# Fitting a nanobody to ThiS

The surface covered by this nanobody is a patch of strands and neighboring loops on ThiS, a bacterial thiamine biosynthesis protein. Nonpolar side chains lie there alongside charged ones.

Target sequence: MPTITVPLLLNGEKREIPAGTSIQGLLDMLRLPADRVAVECNRAIVRKEHWAETRIEAGWVLEIVTFVGGG

Starting nanobody: QVQLVESGGGVVQPGRSLRLSCAASGFVSSDDVDGWYRQAPGKQRELVAYIMLENSVTRYADSVKGRFTISRDNSKNTMYLQMNSLKPEDTAVYYCARIEFFPSTRTYWGQGTQVTVSS

All structures here are predicted, and each effect reflects a computed assessment of the interface rather than a measurement. Numbering is sequential along each chain, not by an antibody scheme. Each candidate is made from the running best and compared with it.

## 1. R59→N

The binder's R59, in CDR2, forms a salt bridge with target E16. Is R59→N predicted to be a help, a hindrance, or neither for binding?

A large hindrance, by prediction. The nanobody can no longer be placed reliably on ThiS. Asparagine is short and neutral, so the likely cause is the loss of the charge pair.

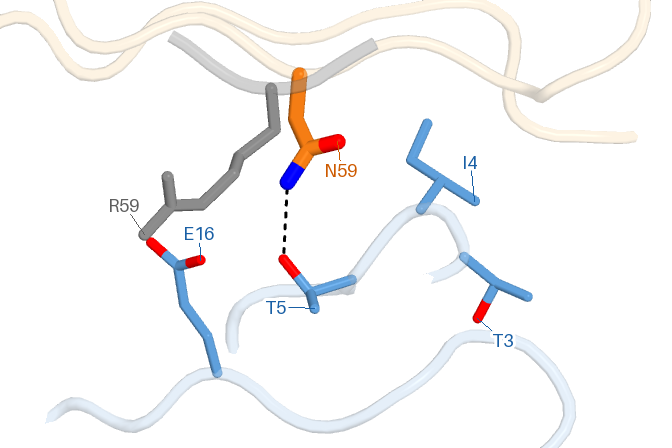
R59→N is shown with the old side chain in gray, the new one in orange, and target T3, I4, T5 and E16 in blue. These views use one predicted model apiece and draw its polar contacts as dashes; a bond that most other predictions lack is treated as absent in the text.

## 2. E54→D

Also in CDR2, E54 makes a salt bridge with target K14. Before E54→D goes on an order sheet, is it expected to hurt binding?

Yes, predicted binding suffers badly, and no dependable model of the complex emerges. Aspartate keeps the charge but is one methylene shorter, which suggests that reach matters here.

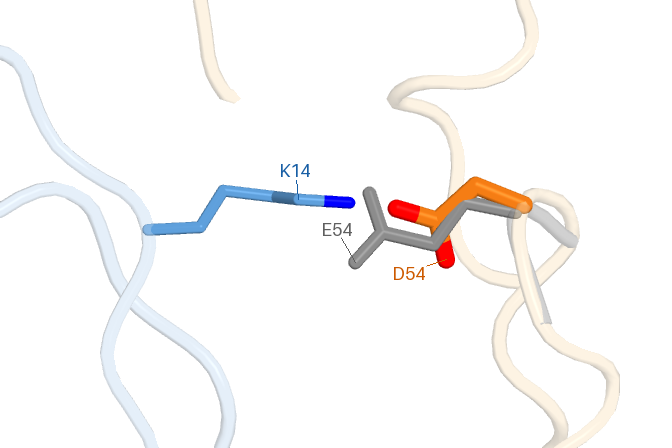
E54→D is overlaid on the earlier design's pose beside target K14.

## 3. V33→I

V33, in CDR1, rests against target P7. Does the V33→I variant gain or lose predicted affinity?

It loses a great deal of predicted affinity, and its position on the target becomes uncertain. Isoleucine adds just one carbon, so the space beside the proline ring may already be full.

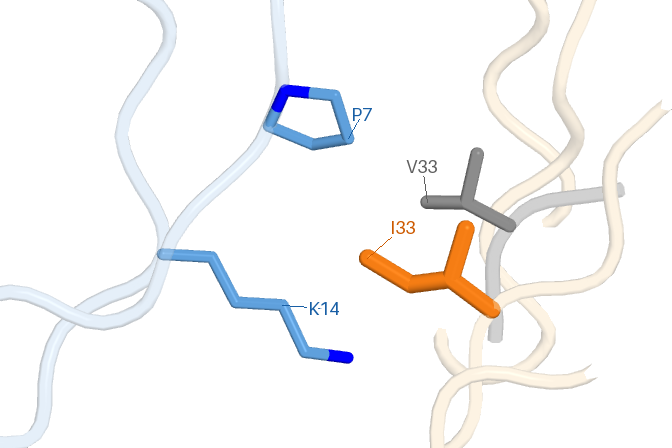
V33→I appears with target P7 and K14.

## 4. Y50→D and I99→L

Y50, in CDR2, lies across target I4, T5, P7 and E16, hydrogen bonding to T5 and E16. I99, in CDR3, touches target A58 and G59. What do Y50→D and I99→L do to modelled affinity?

They lower it sharply in the prediction, leaving no trustworthy pose. Trading a broad ring for a small acid near target E16 is a plausible cause, but the two edits cannot be separated.

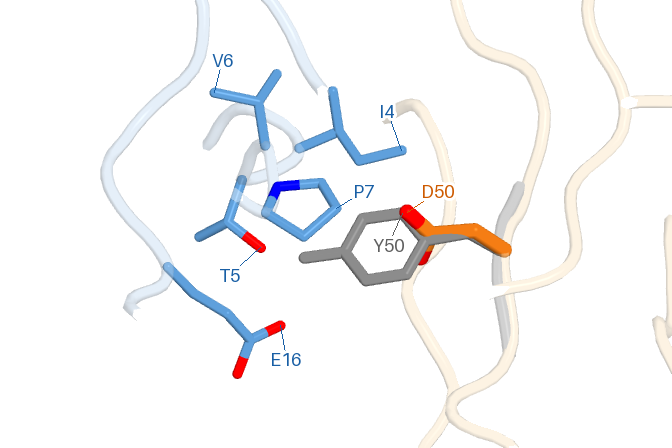
Y50→D is overlaid on the earlier pose among target I4, T5, V6, P7 and E16.

## 5. R59→K and F101→Y

The binder's R59 pairs with target E16, while F101, in CDR3, contacts target P7, L8, L9 and K14. What is the computed verdict on R59→K with F101→Y: help, hindrance, or neither?

A severe hindrance to predicted binding, with the placement left unresolved. Lysine lacks arginine's forked hydrogen bonding tip, and tyrosine brings a hydroxyl to a largely nonpolar patch. Either or both could be responsible.

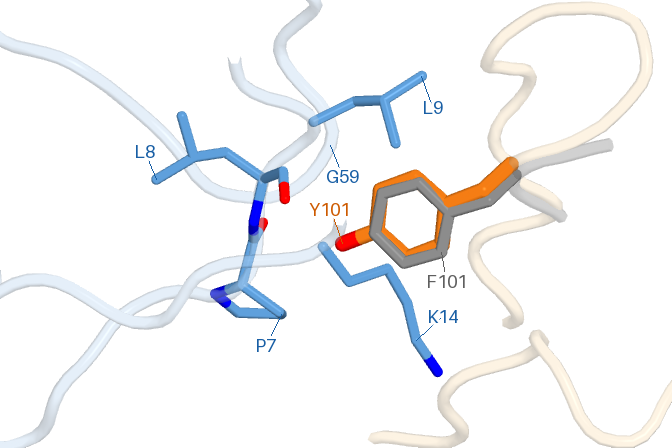
F101→Y is overlaid on the earlier pose with target P7, L8, L9, K14 and G59.

## 6. Y50→E

The binder's Y50 covers target I4 and P7 and hydrogen bonds to T5 and E16. Would ordering Y50→E be expected to cost binding?

Yes, modelled binding suffers greatly, and the complex is no longer convincing. Glutamate probably cannot replace the ring's packing and may repel target E16.

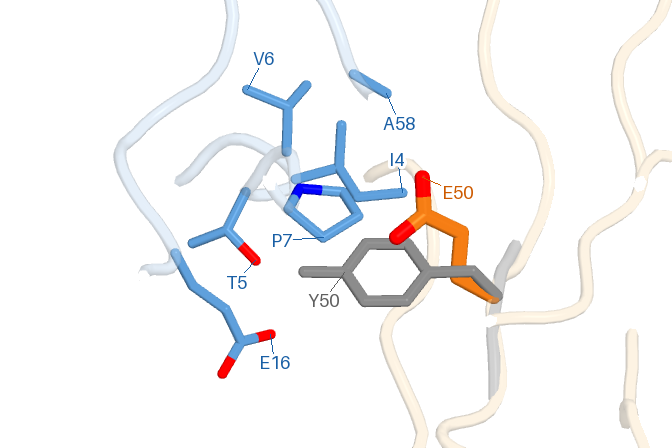
Y50→E is overlaid on the earlier pose near target I4, T5, P7 and E16.

## 7. T105→A

T105, in CDR3, sits against target G59 and V61. Is affinity predicted to rise or fall with T105→A?

Predicted affinity rises, and this candidate becomes the running best. A105 touches only V61. The binder's F101 now reaches target G59, while I99 loses its packing against A58 and G59. A smaller side chain may let CDR3 settle differently, though these contacts alone do not explain the gain.

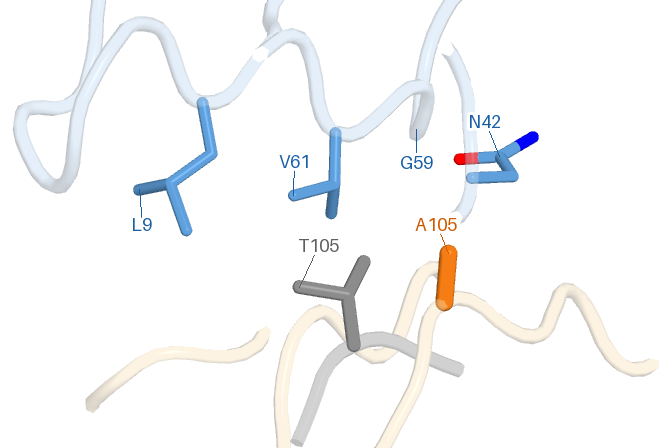
T105→A is drawn with target L9, N42, G59 and V61.

## 8. T107→E

Further along CDR3, T107 only grazes target A58. What does T107→E do to computed affinity?

It lowers computed affinity steeply, and no clear binding arrangement remains. So slight a contact does not explain the loss. A longer, charged side chain might disturb the loop or sit poorly near the target.

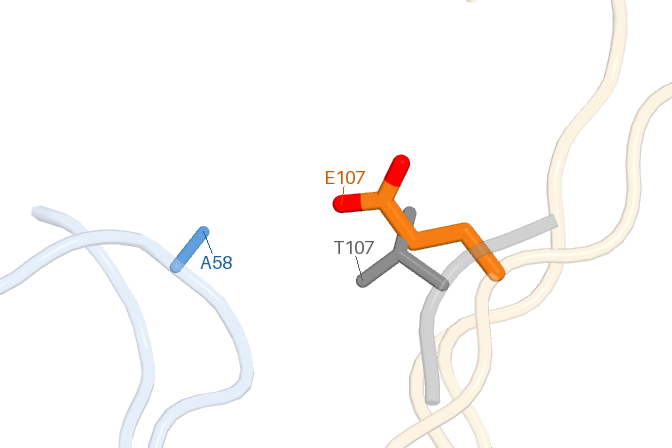
T107→E appears beside target A58.

## 9. E100→K and S104→R

Neither E100 nor S104, both in CDR3, keeps a steady contact with ThiS. Are E100→K and S104→R together a predicted help, a hindrance, or neither?

A help to predicted binding, and both join the running best. K100 has no lasting target contact, and R104 lies near target R43, normally an unfavorable meeting of like charges. The binder's M52 also shifts its packing from target E16 to K14. These contacts offer no clear explanation, and neither edit can take the credit alone.

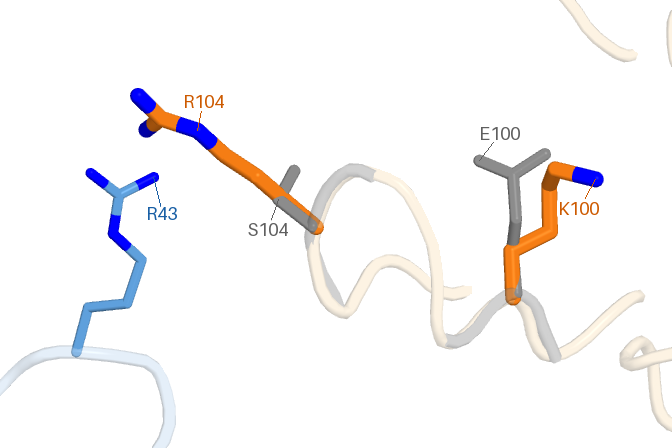
S104→R and E100→K are shown with target R43.

## 10. V28→I and F102→I

V28, in CDR1, has no consistent target contact, while F102, in CDR3, leans on target L9. Before V28→I and F102→I are ordered together, should we expect them to hurt binding?

Yes, predicted binding suffers heavily, and the pose becomes unreliable. Isoleucine branches close to the backbone and might fit poorly at 102, but an effect of the CDR1 edit cannot be excluded.

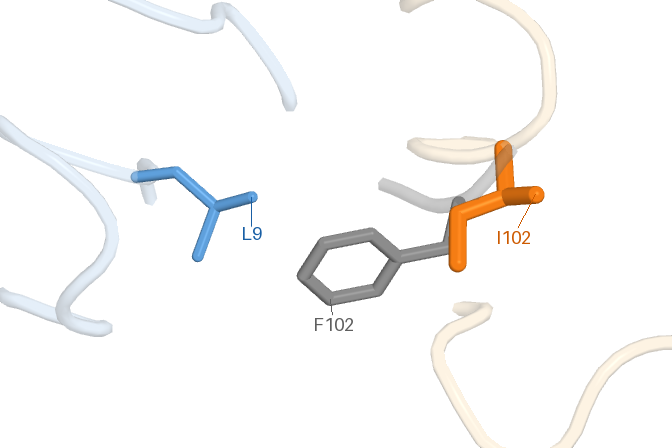
F102→I is drawn beside target L9.

## 11. R59→G

In the running best, R59 still bridges to target E16. Does the R59→G variant gain or lose modelled affinity?

It loses much of its modelled affinity and finds no well-defined place on ThiS. Glycine removes the side chain and can loosen the backbone. As with asparagine, the missing salt bridge is a likely cause.

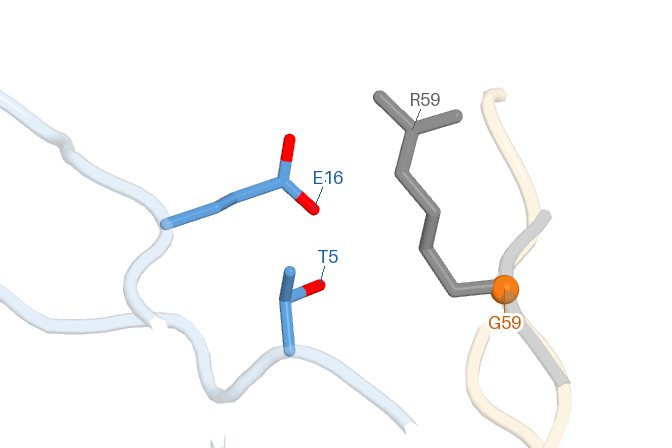
R59→G is overlaid on the earlier pose with target T5 and E16.

## 12. M52→W

M52, in CDR2, lies against target K14. What does M52→W do to predicted affinity?

It raises predicted affinity, and the edit is carried forward. W52 contacts target P7, K14 and E16 and hydrogen bonds to E16. The broad indole probably helps by covering more surface while offering an NH to the acid.

Nearby, the binder's D31 trades a backbone hydrogen bond to target K14 for packing and a salt bridge with it. The binder's Y50 gains contact with target V6, and its F101 loses contact with K14.

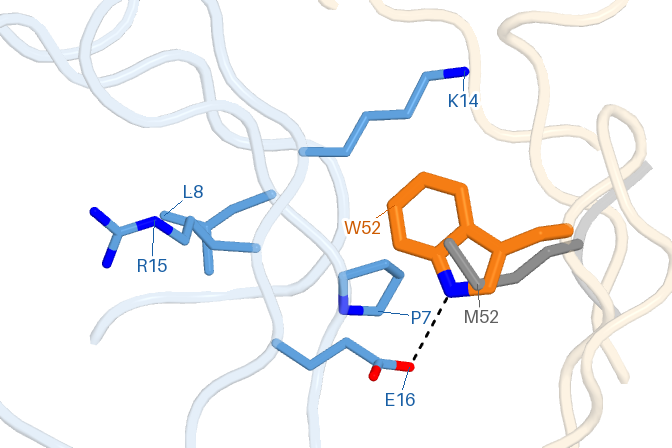
M52→W appears among target P7, L8, K14, R15 and E16.

## 13. W52→Q

The binder's W52 now spans target P7, K14 and E16. Would W52→Q help, hinder, or leave predicted binding alone?

It greatly hinders predicted binding, leaving the docking uncertain. Glutamine can also donate a hydrogen bond, so tryptophan's advantage probably depends on its large nonpolar surface, which methionine partly supplies.

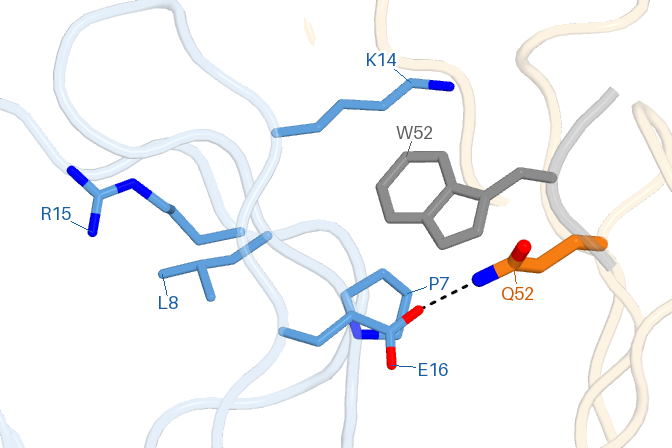
W52→Q appears among target P7, L8, K14, R15 and E16.

## 14. F102→L

The binder's F102 touches target L9. If F102→L goes on the order sheet, is binding expected to suffer?

No, the prediction is essentially neutral, and the running best keeps phenylalanine. L102 still meets L9, so an aromatic ring seems unnecessary. The loss in candidate 10 may therefore reflect isoleucine's shape, the accompanying V28→I, or both.

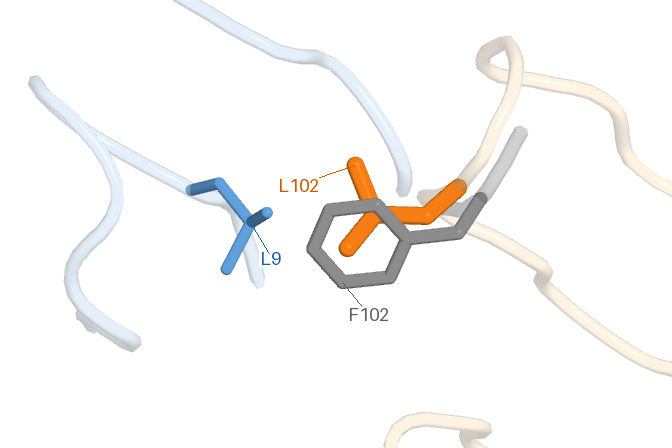
F102→L is shown next to target L9.

## 15. F101→Y

The binder's F101 now nestles against target L8, L9, G59 and V61. Does F101→Y alone gain or lose computed affinity?

It loses computed affinity, so phenylalanine stays. Y101 keeps those contacts and adds hydrogen bonds to the backbone of target P7 and L8. The new bonds may not repay the cost of stripping water from the hydroxyl.

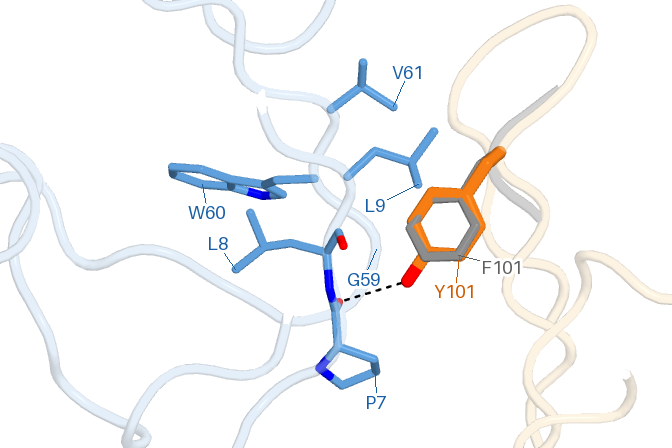
F101→Y is drawn with target P7, L8, L9, G59, W60 and V61.

## 16. R104→E

The binder's R104 rests against target R43 despite their shared positive charge. What does R104→E do to expected affinity?

Nothing meaningful: predicted affinity holds steady, and arginine stays. E104 forms a salt bridge with R43, yet the similar outcome suggests that charge matters little here, perhaps because water screens it.

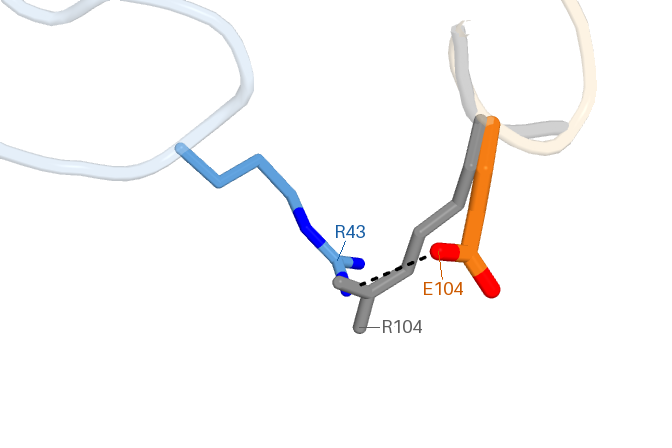
R104→E appears beside target R43.

## 17. Y50→F and I99→E

The binder's Y50 covers target I4 through P7 and E16, with hydrogen bonds to T5 and E16. Its I99 just brushes target P7, A58 and G59. What is the predicted verdict on Y50→F with I99→E: help, hindrance, or neither?

A major hindrance to modelled binding, with no credible pose, so neither edit is kept. Phenylalanine lacks the hydrogen bonding hydroxyl, and glutamate puts a charge near nonpolar surface. Either could account for the loss.

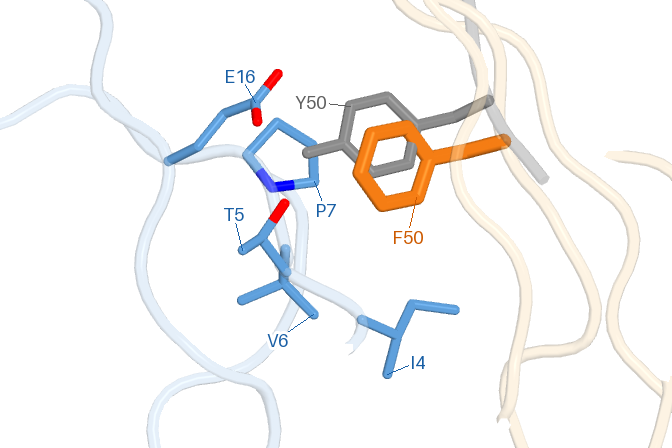
Y50→F is shown with target I4, T5, V6, P7 and E16.

## The overall best and what ThiS asks of a binder

Candidate 12 is the overall best. It carries M52→W, E100→K, S104→R and T105→A, ranks far above the start in predicted binding, and has a confidently modelled interface.

Final sequence: QVQLVESGGGVVQPGRSLRLSCAASGFVSSDDVDGWYRQAPGKQRELVAYIWLENSVTRYADSVKGRFTISRDNSKNTMYLQMNSLKPEDTAVYYCARIKFFPRARTYWGQGTQVTVSS

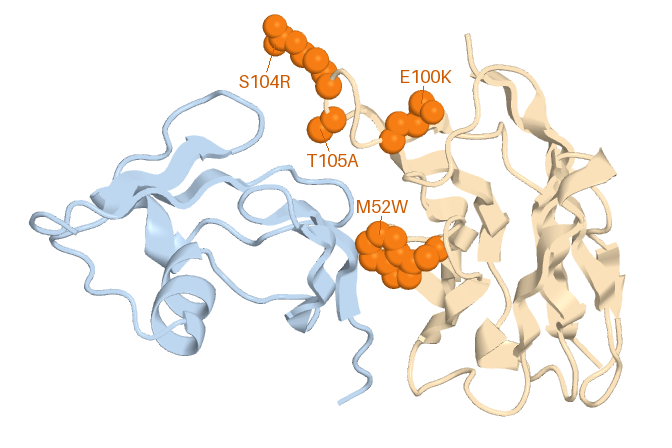
The whole final complex shows the target in pale blue, the binder in pale orange, and side chains that differ from the start as orange spheres.

The predictions favor aromatic side chains over the target's strands: tyrosine at binder position 50 along I4 through P7, tryptophan at 52 across P7, K14 and E16, and phenylalanine at 101 against L8, L9 and V61. Complementary charges flank them, with binder D31 and E54 pairing with target K14, and binder R59 with target E16. In the framework, L47 and A61 meet target I4, and D62 hydrogen bonds to the backbone of target T3, though no candidate tests these contacts.

Elsewhere on the binder, the predictions favor valine at 33 and alanine at 105, and accept phenylalanine or leucine at 102 and either arginine or glutamate at 104. They argue against shortening the acid at 54, removing the positive charge at 59, enlarging 33 to isoleucine, or placing glutamate at 50 or 107. They also disfavor glutamine at 52 and a hydroxyl on the ring at 101, even one that makes new hydrogen bonds.